# Side-chain replacements in a nanobody designed against a Bilophila toxin

The target was a type II toxin-antitoxin system RelE/ParE family toxin from Bilophila.

Target sequence: MSADQYYKVNWLRLALRDMREIATYIAQDSPKAGKAVVERIWQEGQRLCSLADRGRPGRVPGTRELVLDGLPYFLAYRVKGRTVQILRVIHTSRQWPLQ

Starting nanobody, numbered sequentially rather than by an antibody scheme: QVQLQESGGGLVQPGGSLRLSCAASGSISIFLDAGWYRQDPGKGRELVALIYSDGRSAYAGSVKGRFTISRDNAKNTVYLEMSSLKPEDTAVYYCNAFMLDDDFVATFFWGQGTQVTVSS

The two are predicted to dock like this:
């Protein structure tokens, strides 16, 4: 597939922080599992470059949510022009939107 | 602290081949996505090829079928195999990578560049 047909995927700072916190928590018991979960979250987010409408309409207007199959997380993201902005990585049991 | 180092550039005749390497060093826990860009003097960097952490690759239309990007995760190295080189492929080639350190801090790095010159 030609790279010029892809959306740019931009992970916002809070999403990277979410991913780091998830990985750090899991790595306390298994460093290998911490690395694996980050790789999986990253891979699923990057796949939005070719299918930006894959997620369902999100709870926050203007956003979408991609549930990560087999993991208790979803990505909150939005599409702005030809960019997918990944806003947050959220555990499915947590209250969203926050506050 | 992470550093990227490109190598493998040089002077080659039209129709020739080169293999570029980009080796990452430092405190790297996870080597995620990487890519190659190139730049003519006075212009911005244009995308040449991307390789994702799951092994998928994508190419600029101008190089598709002639260039192949690959990675060796054990060596934290990304390669660009360049064949059927044309004078218009002359540029400084830069690699970049998105990586996590042992604390899962995400950082985007550029290498310093390697010159590729295709000339008769």
């Amino acid at each position: 597939m030609s790279a010029d047909q892809y959306y740019k995927v931009n992970w916002l700072r809070l999403a990277l922080r979410d991913m780091r916190e998830i990985a750090t928590y899991i790595a306390q018991d298994s460093p290998k599992a911490g690395k694996a979960v980050v790789e999986r979250i990253w891979q699923e987010g990057q796949r939005l470059c070719s299918l930006a409408d894959r997620g369902r309409p999100g709870r926050v207007p203007g956003t979408r949510e991609l549930v990560l199959d087999g993991l208790p997380y979803f990505l909150a993201y939005r599409v702005k022009g030809r960019t997918v902005q990944i806003l947050r990585v959220i555990h499915t049991s947590r209250q969203w939107p926050l506050q | 602290q992470v550093q990227l180092q490109e190598s493998g550039g040089g002077l080659v005749q039209p129709g020739g081949s080169l293999r570029l390497s980009c080796a990452a060093s430092g405190s790297i826990s996870i080597f995620l996505d990487a890519g190659w860009y190139r730049q003519d003097p006075g212009k911005g960097r244009e995308l040449v090829a991307l390789i994702y952490s799951d092994g998928r690759s994508a190419y600029a239309g101008s190089v598709k079928g002639r260039f192949t990007i690959s990675r060796d995760n054990a060596k934290n190295t990304v390669y660009l195999e360049m064949s059927s080189l044309k004078p218009e492929d002359t540029a400084v080639y830069y690699c970049n990578a998105f990586m996590l350190d042992d604390d899962f801090v995400a950082t985007f790095f550029w290498g310093q560049g390697t010159q590729v010159t295709v000339s008769s």

All structures and outcomes described here were computed, and none was measured experimentally.

## 1. Candidate I30V + D33N

Our calculations indicated that I30V + D33N strongly disfavored complex formation. In CDR1, I30 had rested against target K35, V38 and E39, while D33 had hydrogen-bonded to target W42 and Q46. The candidate could not be placed reliably, so the effects of a shorter side chain and a lost charge were inseparable. The starting design remained the template.

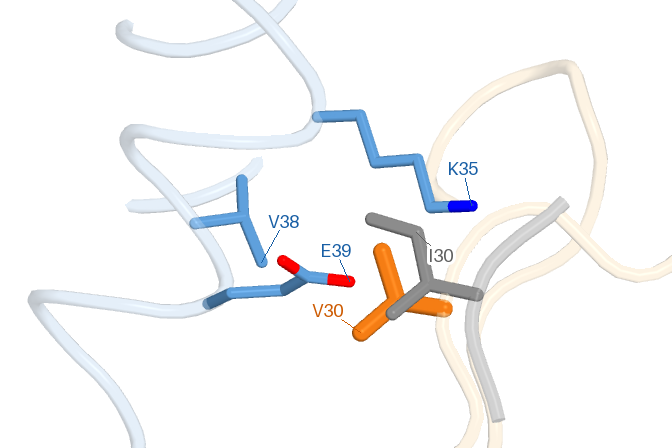
Replacement I30V beside target K35, V38 and E39, with the old side chain in gray, the new one in orange and target residues in blue. These views use one predicted model apiece and draw its polar contacts as dashes; the discussion ignores those that don't recur across predictions.

## 2. Candidate R56N

Predicted binding fell sharply after R56N. This CDR2 arginine had lain near target R47, so removing its charge might have been expected to relieve repulsion. Instead, no dependable binding arrangement emerged, a result the contacts did not explain.

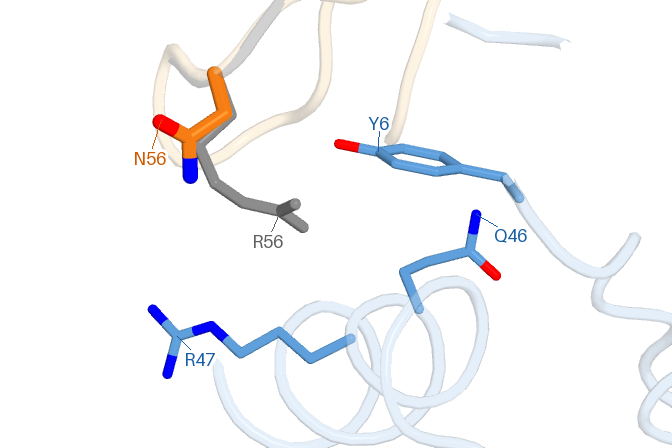
R56N laid onto the earlier design's pose, near target Y6, Q46 and R47.

## 3. Candidate Y52F + A58L

Introducing Y52F + A58L gave a stronger predicted binder. In CDR2, residue 52 lost its hydroxyl and exchanged contact with target Y6 for Q46. L58 kept the alanine's contacts with target A3 and Y6 and also reached M1 and S2. Fuller coverage of the target's N-terminal loop may have helped, although neither replacement was tested alone. This candidate became the template.

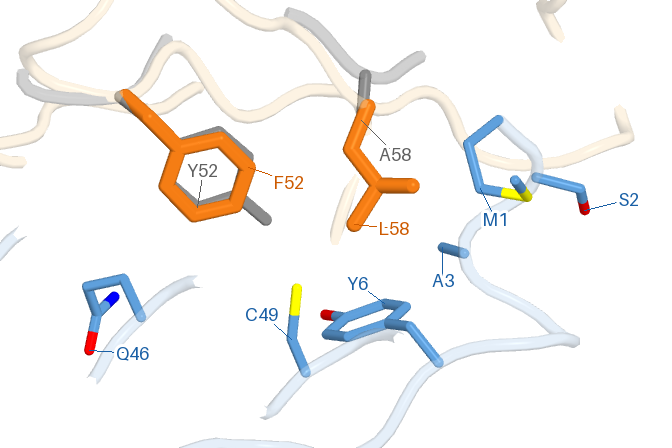
A58L and Y52F with target M1, S2, A3, Y6, Q46 and C49.

## 4. Candidate V105Y

With V105Y, the nanobody was expected to bind about as strongly as the template. The CDR3 valine had only grazed target R20, whereas tyrosine lay against it. Aromatic rings often pair well with arginine, but the closer contact brought no evident benefit, and the template was unchanged.

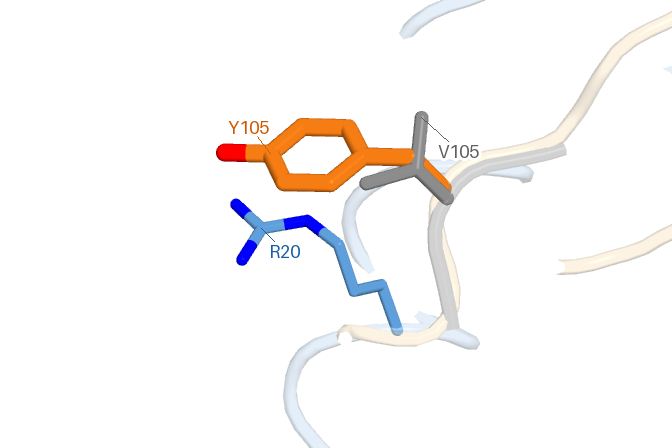
V105Y beside target R20.

## 5. Candidate D33R + F52S + D54T

The D33R + F52S + D54T candidate appeared to be a large step backward in predicted binding. In the template, D33 and F52 both met target Q46, and D54 touched Q43. The replacements removed a ring and made the region more positive near target R47. Either change could have contributed, but no credible complex was available for inspection.

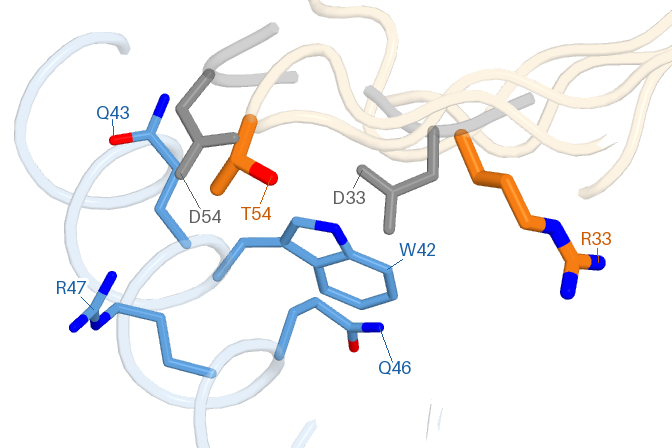
D54T and D33R with target W42, Q43, Q46 and R47.

## 6. Candidate D33Y + Y59L

The calculations indicated that D33Y + Y59L greatly disfavored association, leaving the nanobody's position uncertain. Y59, in CDR2, had bonded to target M1 and A3 through its backbone, which leucine could in principle also do. A bulky tyrosine replacing D33 beside target W42 and Q46 was therefore a plausible, though unisolated, cause.

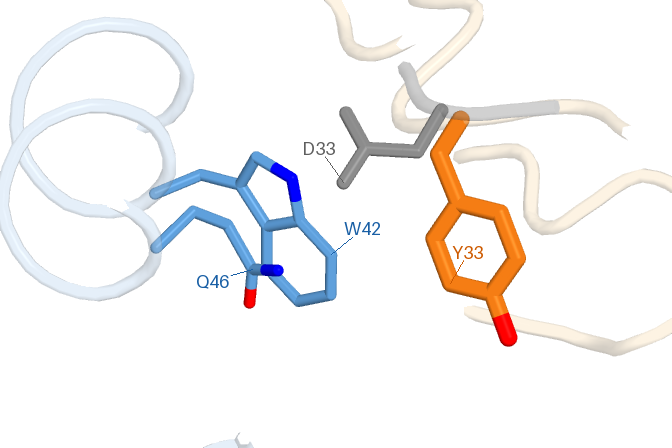
D33Y beside target W42 and Q46.

## 7. Candidate L50R + D54W + F98L

Modelled binding was much reduced after L50R + D54W + F98L. In CDR2, L50 had leaned on target Y6, but arginine merely brushed Q46. W54 extended from target Q43 to Q46 and R47, while L98 in CDR3 still met W42. Nearby, F52 gained target C49, and L58 lost S2 and A3. The tryptophan's broader reach apparently could not offset the combined disruption.

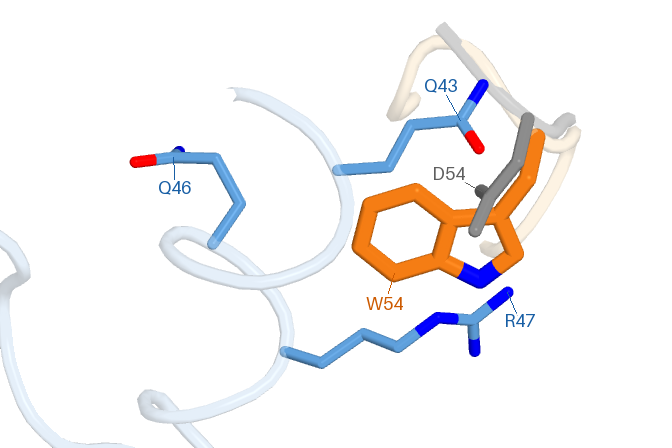
D54W with target Q43, Q46 and R47.

## 8. Candidate D33G + R56P

Introducing D33G + R56P yielded a weaker predicted binder. Glycine could not reproduce the aspartate's hydrogen bonds to target W42 and Q46, and proline made no lasting target contact. The nanobody shifted, with L32 moving from target W42 to E39 and D54 leaving Q43. Both replacements also alter backbone flexibility, so either might have caused the movement.

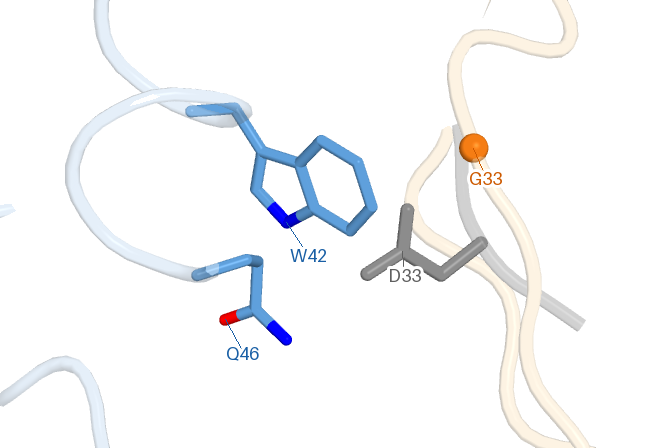
D33G beside target W42 and Q46.

## 9. Candidate I30L + V105Y + A106I

With I30L + V105Y + A106I, the nanobody was expected to bind more strongly. L30 kept target E39 but lost K35, and Y105 again lay against R20. In CDR3, A106 had touched target L16, whereas isoleucine reached W42, and elsewhere F52 gained C49. Extra nonpolar contact with the tryptophan was a reasonable explanation, since V105Y alone had been neutral, but A106I was not isolated. All three replacements entered the template.

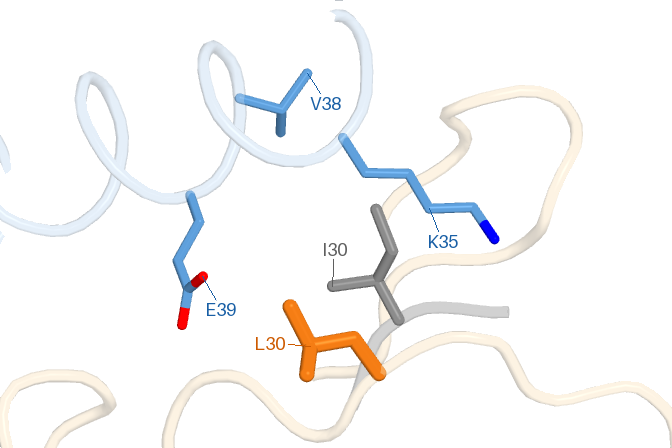
I30L with target K35, V38 and E39.

## 10. Candidate R56P + F98D + L100F

The R56P + F98D + L100F candidate represented a major setback in computed binding. P56 again lacked a stable target contact, and F100 in CDR3 kept target V38 but lost the leucine's contact with K35. D98 still adjoined target W42, but a carboxylate in place of a ring probably suited that largely nonpolar surface poorly.

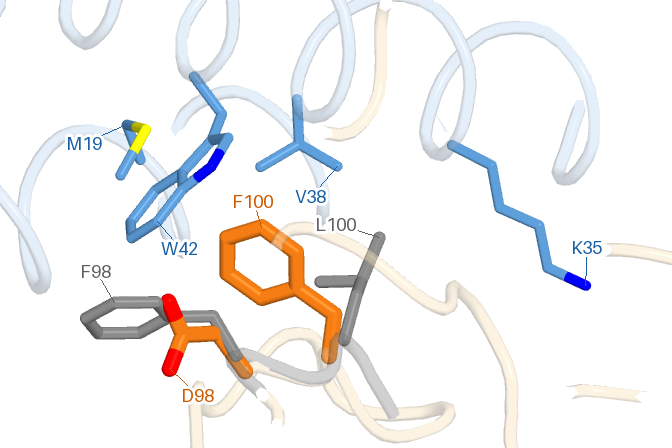
L100F and F98D with target M19, K35, V38 and W42.

## 11. Candidate D54T + I106L

Our calculations indicated that D54T + I106L disfavored complex formation. T54 retained target Q43 but lost the salt bridge that D54 made to R47 in this template. L106 kept target W42 and added L16. The lost charge pairing may have mattered, although the altered branching at residue 106 could not be excluded.

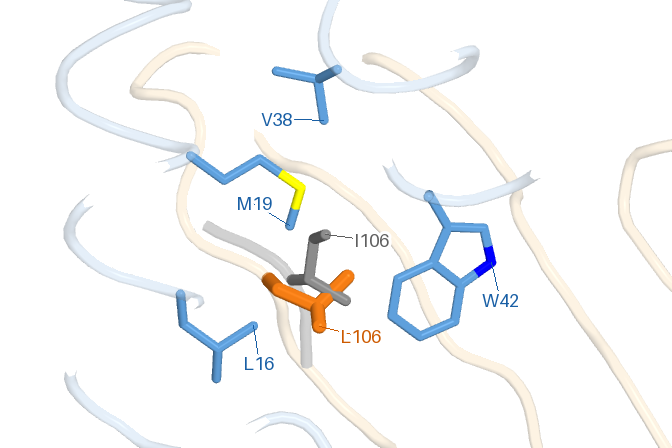
I106L with target L16, M19, V38 and W42.

## 12. Candidate L58Y + D103E + I106H

Predicted binding dropped steeply after L58Y + D103E + I106H. Y58 added target S2 and A3 to the leucine's M1 and Y6, and hydrogen-bonded to the A3 backbone. In CDR3, E103 preserved the backbone hydrogen bond to target R20, but the more polar H106 left W42 for L16, and F104 lost T24. These losses may have outweighed the new N-terminal contacts.

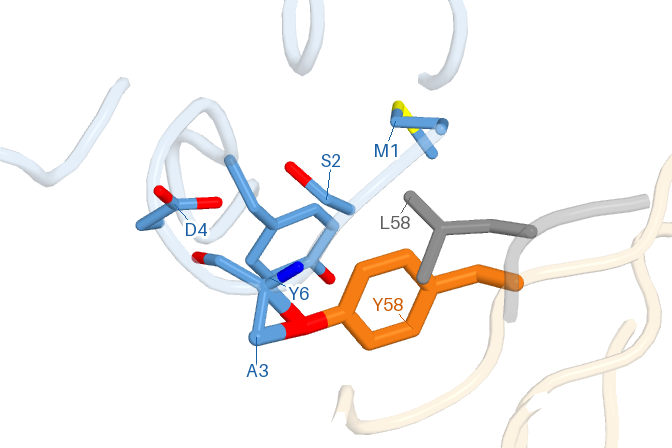
L58Y with target M1, S2, A3, D4 and Y6.

## 13. Candidate D54Y + L58V + Y105R

Introducing D54Y + L58V + Y105R left predicted binding near that of the template, which was retained. Y54 traded the salt bridge for packing against target R47 and kept Q43. V58 held target Y6 while exchanging M1 for A3, and R105 still touched target R20 despite their like charges. These positions seemed tolerant, although gains and losses may have cancelled.

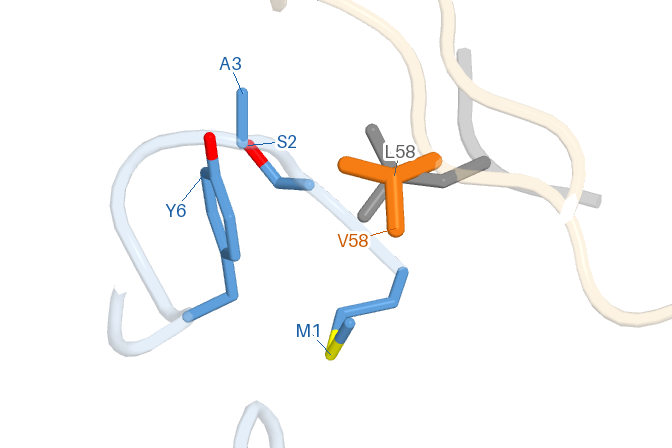
L58V with target M1, S2, A3 and Y6.

## 14. Candidate D33S + D54N + F104Y

With D33S + D54N + F104Y, the nanobody was expected to bind less strongly. S33 hydrogen-bonded to target W42 but not Q46, and N54 gave up the R47 salt bridge while hydrogen-bonding to Q43. In CDR3, Y104 kept target R20, A23, T24 and A27 but lost G34 and K35. The nanobody also shifted, and S53 lost its bond to target Q43. The removed charges or the added hydroxyl could have been responsible.

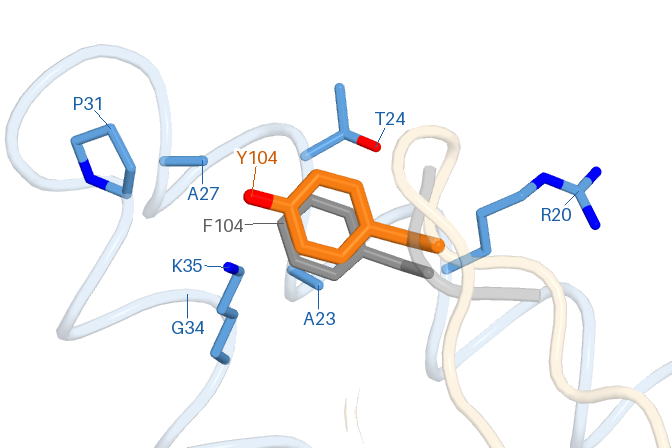
F104Y with target R20, A23, T24, A27, G34 and K35.

## 15. Candidate D33N

D33N alone appeared to be a step backward in modelled binding. Asparagine preserved the hydrogen bonds to target W42 and Q46, but the nanobody's S53 no longer bonded to target Q43. Because the side chains are similar in size, this suggested that the carboxylate's charge, or its strength as an acceptor, mattered.

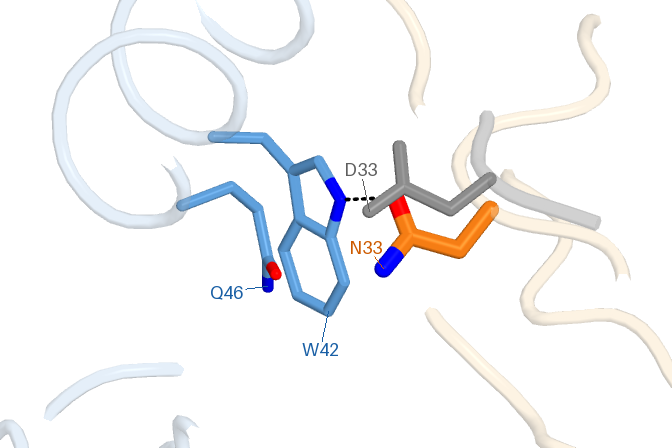
D33N beside target W42 and Q46.

## 16. Candidate F98E

The calculations indicated that F98E disfavored association. Like phenylalanine, glutamate lay against target W42, so the contact itself survived. The likelier costs were the loss of aromatic surface and the partial removal of a charged group from water, consistent with the earlier candidate containing F98D.

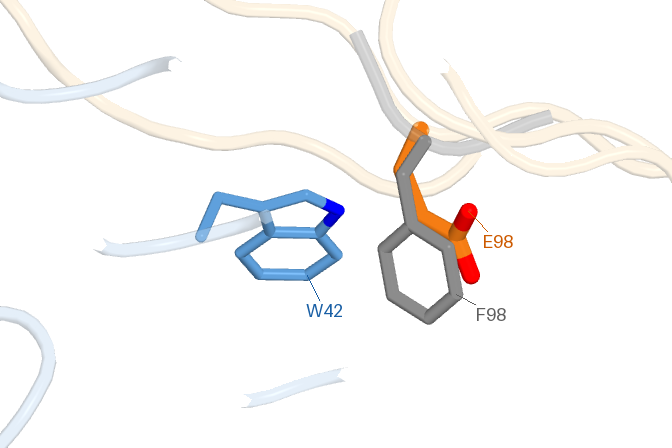
F98E beside target W42.

## 17. Candidate D33S + L58D + L100F

Computed binding was severely reduced after D33S + L58D + L100F, and no trustworthy complex was obtained. The replacements shortened the partner of target W42 and Q46, charged the side chain that had met M1 and Y6, and enlarged the one against K35 and V38. Their contributions could not be separated.

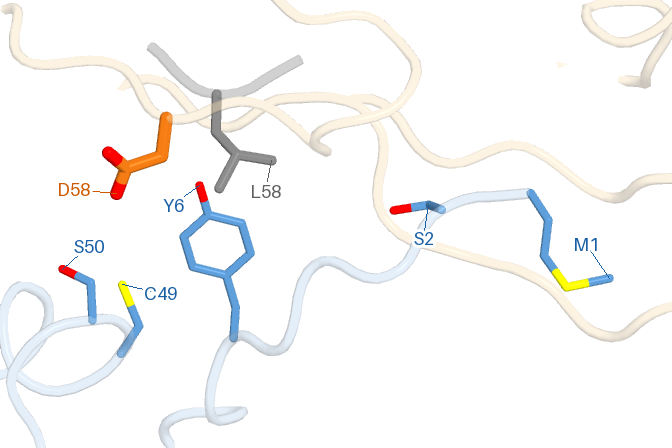
L58D with target M1, S2, Y6, C49 and S50.

## 18. Candidate L30D

Introducing L30D produced a stronger predicted binder. Leucine had rested against target E39, whereas aspartate formed a salt bridge with K35. In CDR3, F104 and I106 also gained contact with target V38. Charge pairing evidently suited this polar part of the helix better than nonpolar bulk, and the candidate became the template.

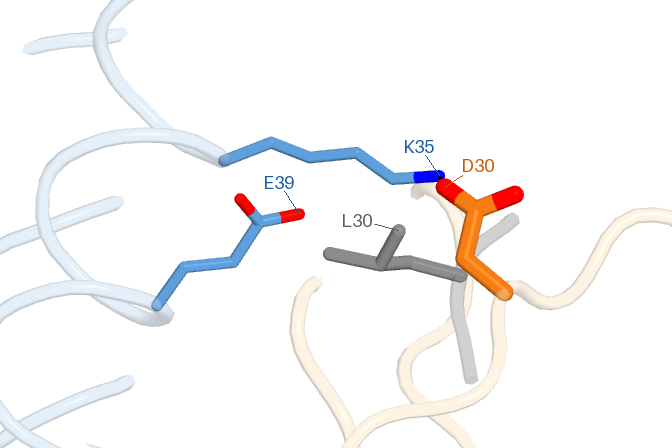
L30D with target K35 and E39.

## 19. Candidate D33N

With D33N in the updated template, the nanobody was again expected to bind less strongly. N33 kept its hydrogen bond to target W42 but lost that to Q46, which F52 now touched. The bond from S53 to target Q43 disappeared once more, suggesting that aspartate helped organize the neighboring polar contacts.

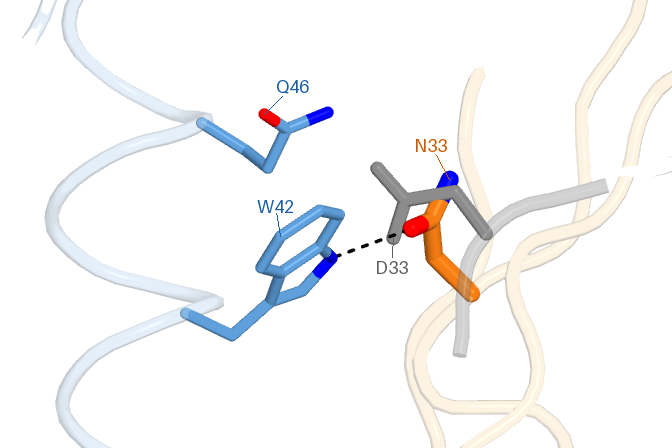
D33N with target W42 and Q46.

## What the predictions favored

The best design was the L30D candidate, which differed from the start by I30D + Y52F + A58L + V105Y + A106I. Its predicted binding was far better than the starting design's, and its interface was modelled with confidence.

Final sequence: QVQLQESGGGLVQPGGSLRLSCAASGSISDFLDAGWYRQDPGKGRELVALIFSDGRSLYAGSVKGRFTISRDNAKNTVYLEMSSLKPEDTAVYYCNAFMLDDDFYITFFWGQGTQVTVSS

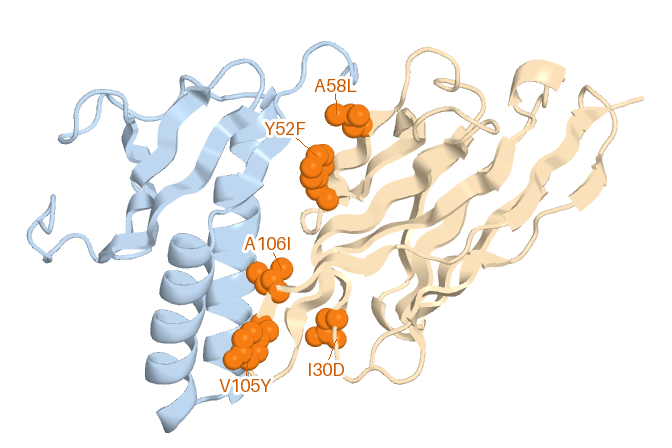
The final complex, with the target in pale blue, the nanobody in pale orange and side chains that differ from the start as orange spheres.

The predictions favored an interface centered on target W42, surrounded by the nanobody's nonpolar L32, F98 and I106 and hydrogen-bonded by D33. Single replacements gave the clearest support for aspartate at 33, phenylalanine over glutamate at 98, and aspartate at 30, which joined D102 in pairing with target K35. F104 spanned the target helices carrying R20 and V38, with L100 also against V38, although neither was varied alone.

In CDR2, the favored design placed L50 and L58 against target Y6, F52 against C49, S53 at Q43 and D54 opposite R47. Position 105 seemed permissive, and tyrosine at 54 and valine at 58 were tolerated in combination.

The predictions argued against replacing D33, placing an acid at 98, or removing R56 merely because it neighbored another arginine. Additional contacts were not sufficient in themselves: the calculations favored nonpolar side chains on the target's nonpolar surfaces and well-placed carboxylates beside its hydrogen-bond donors and positive charges.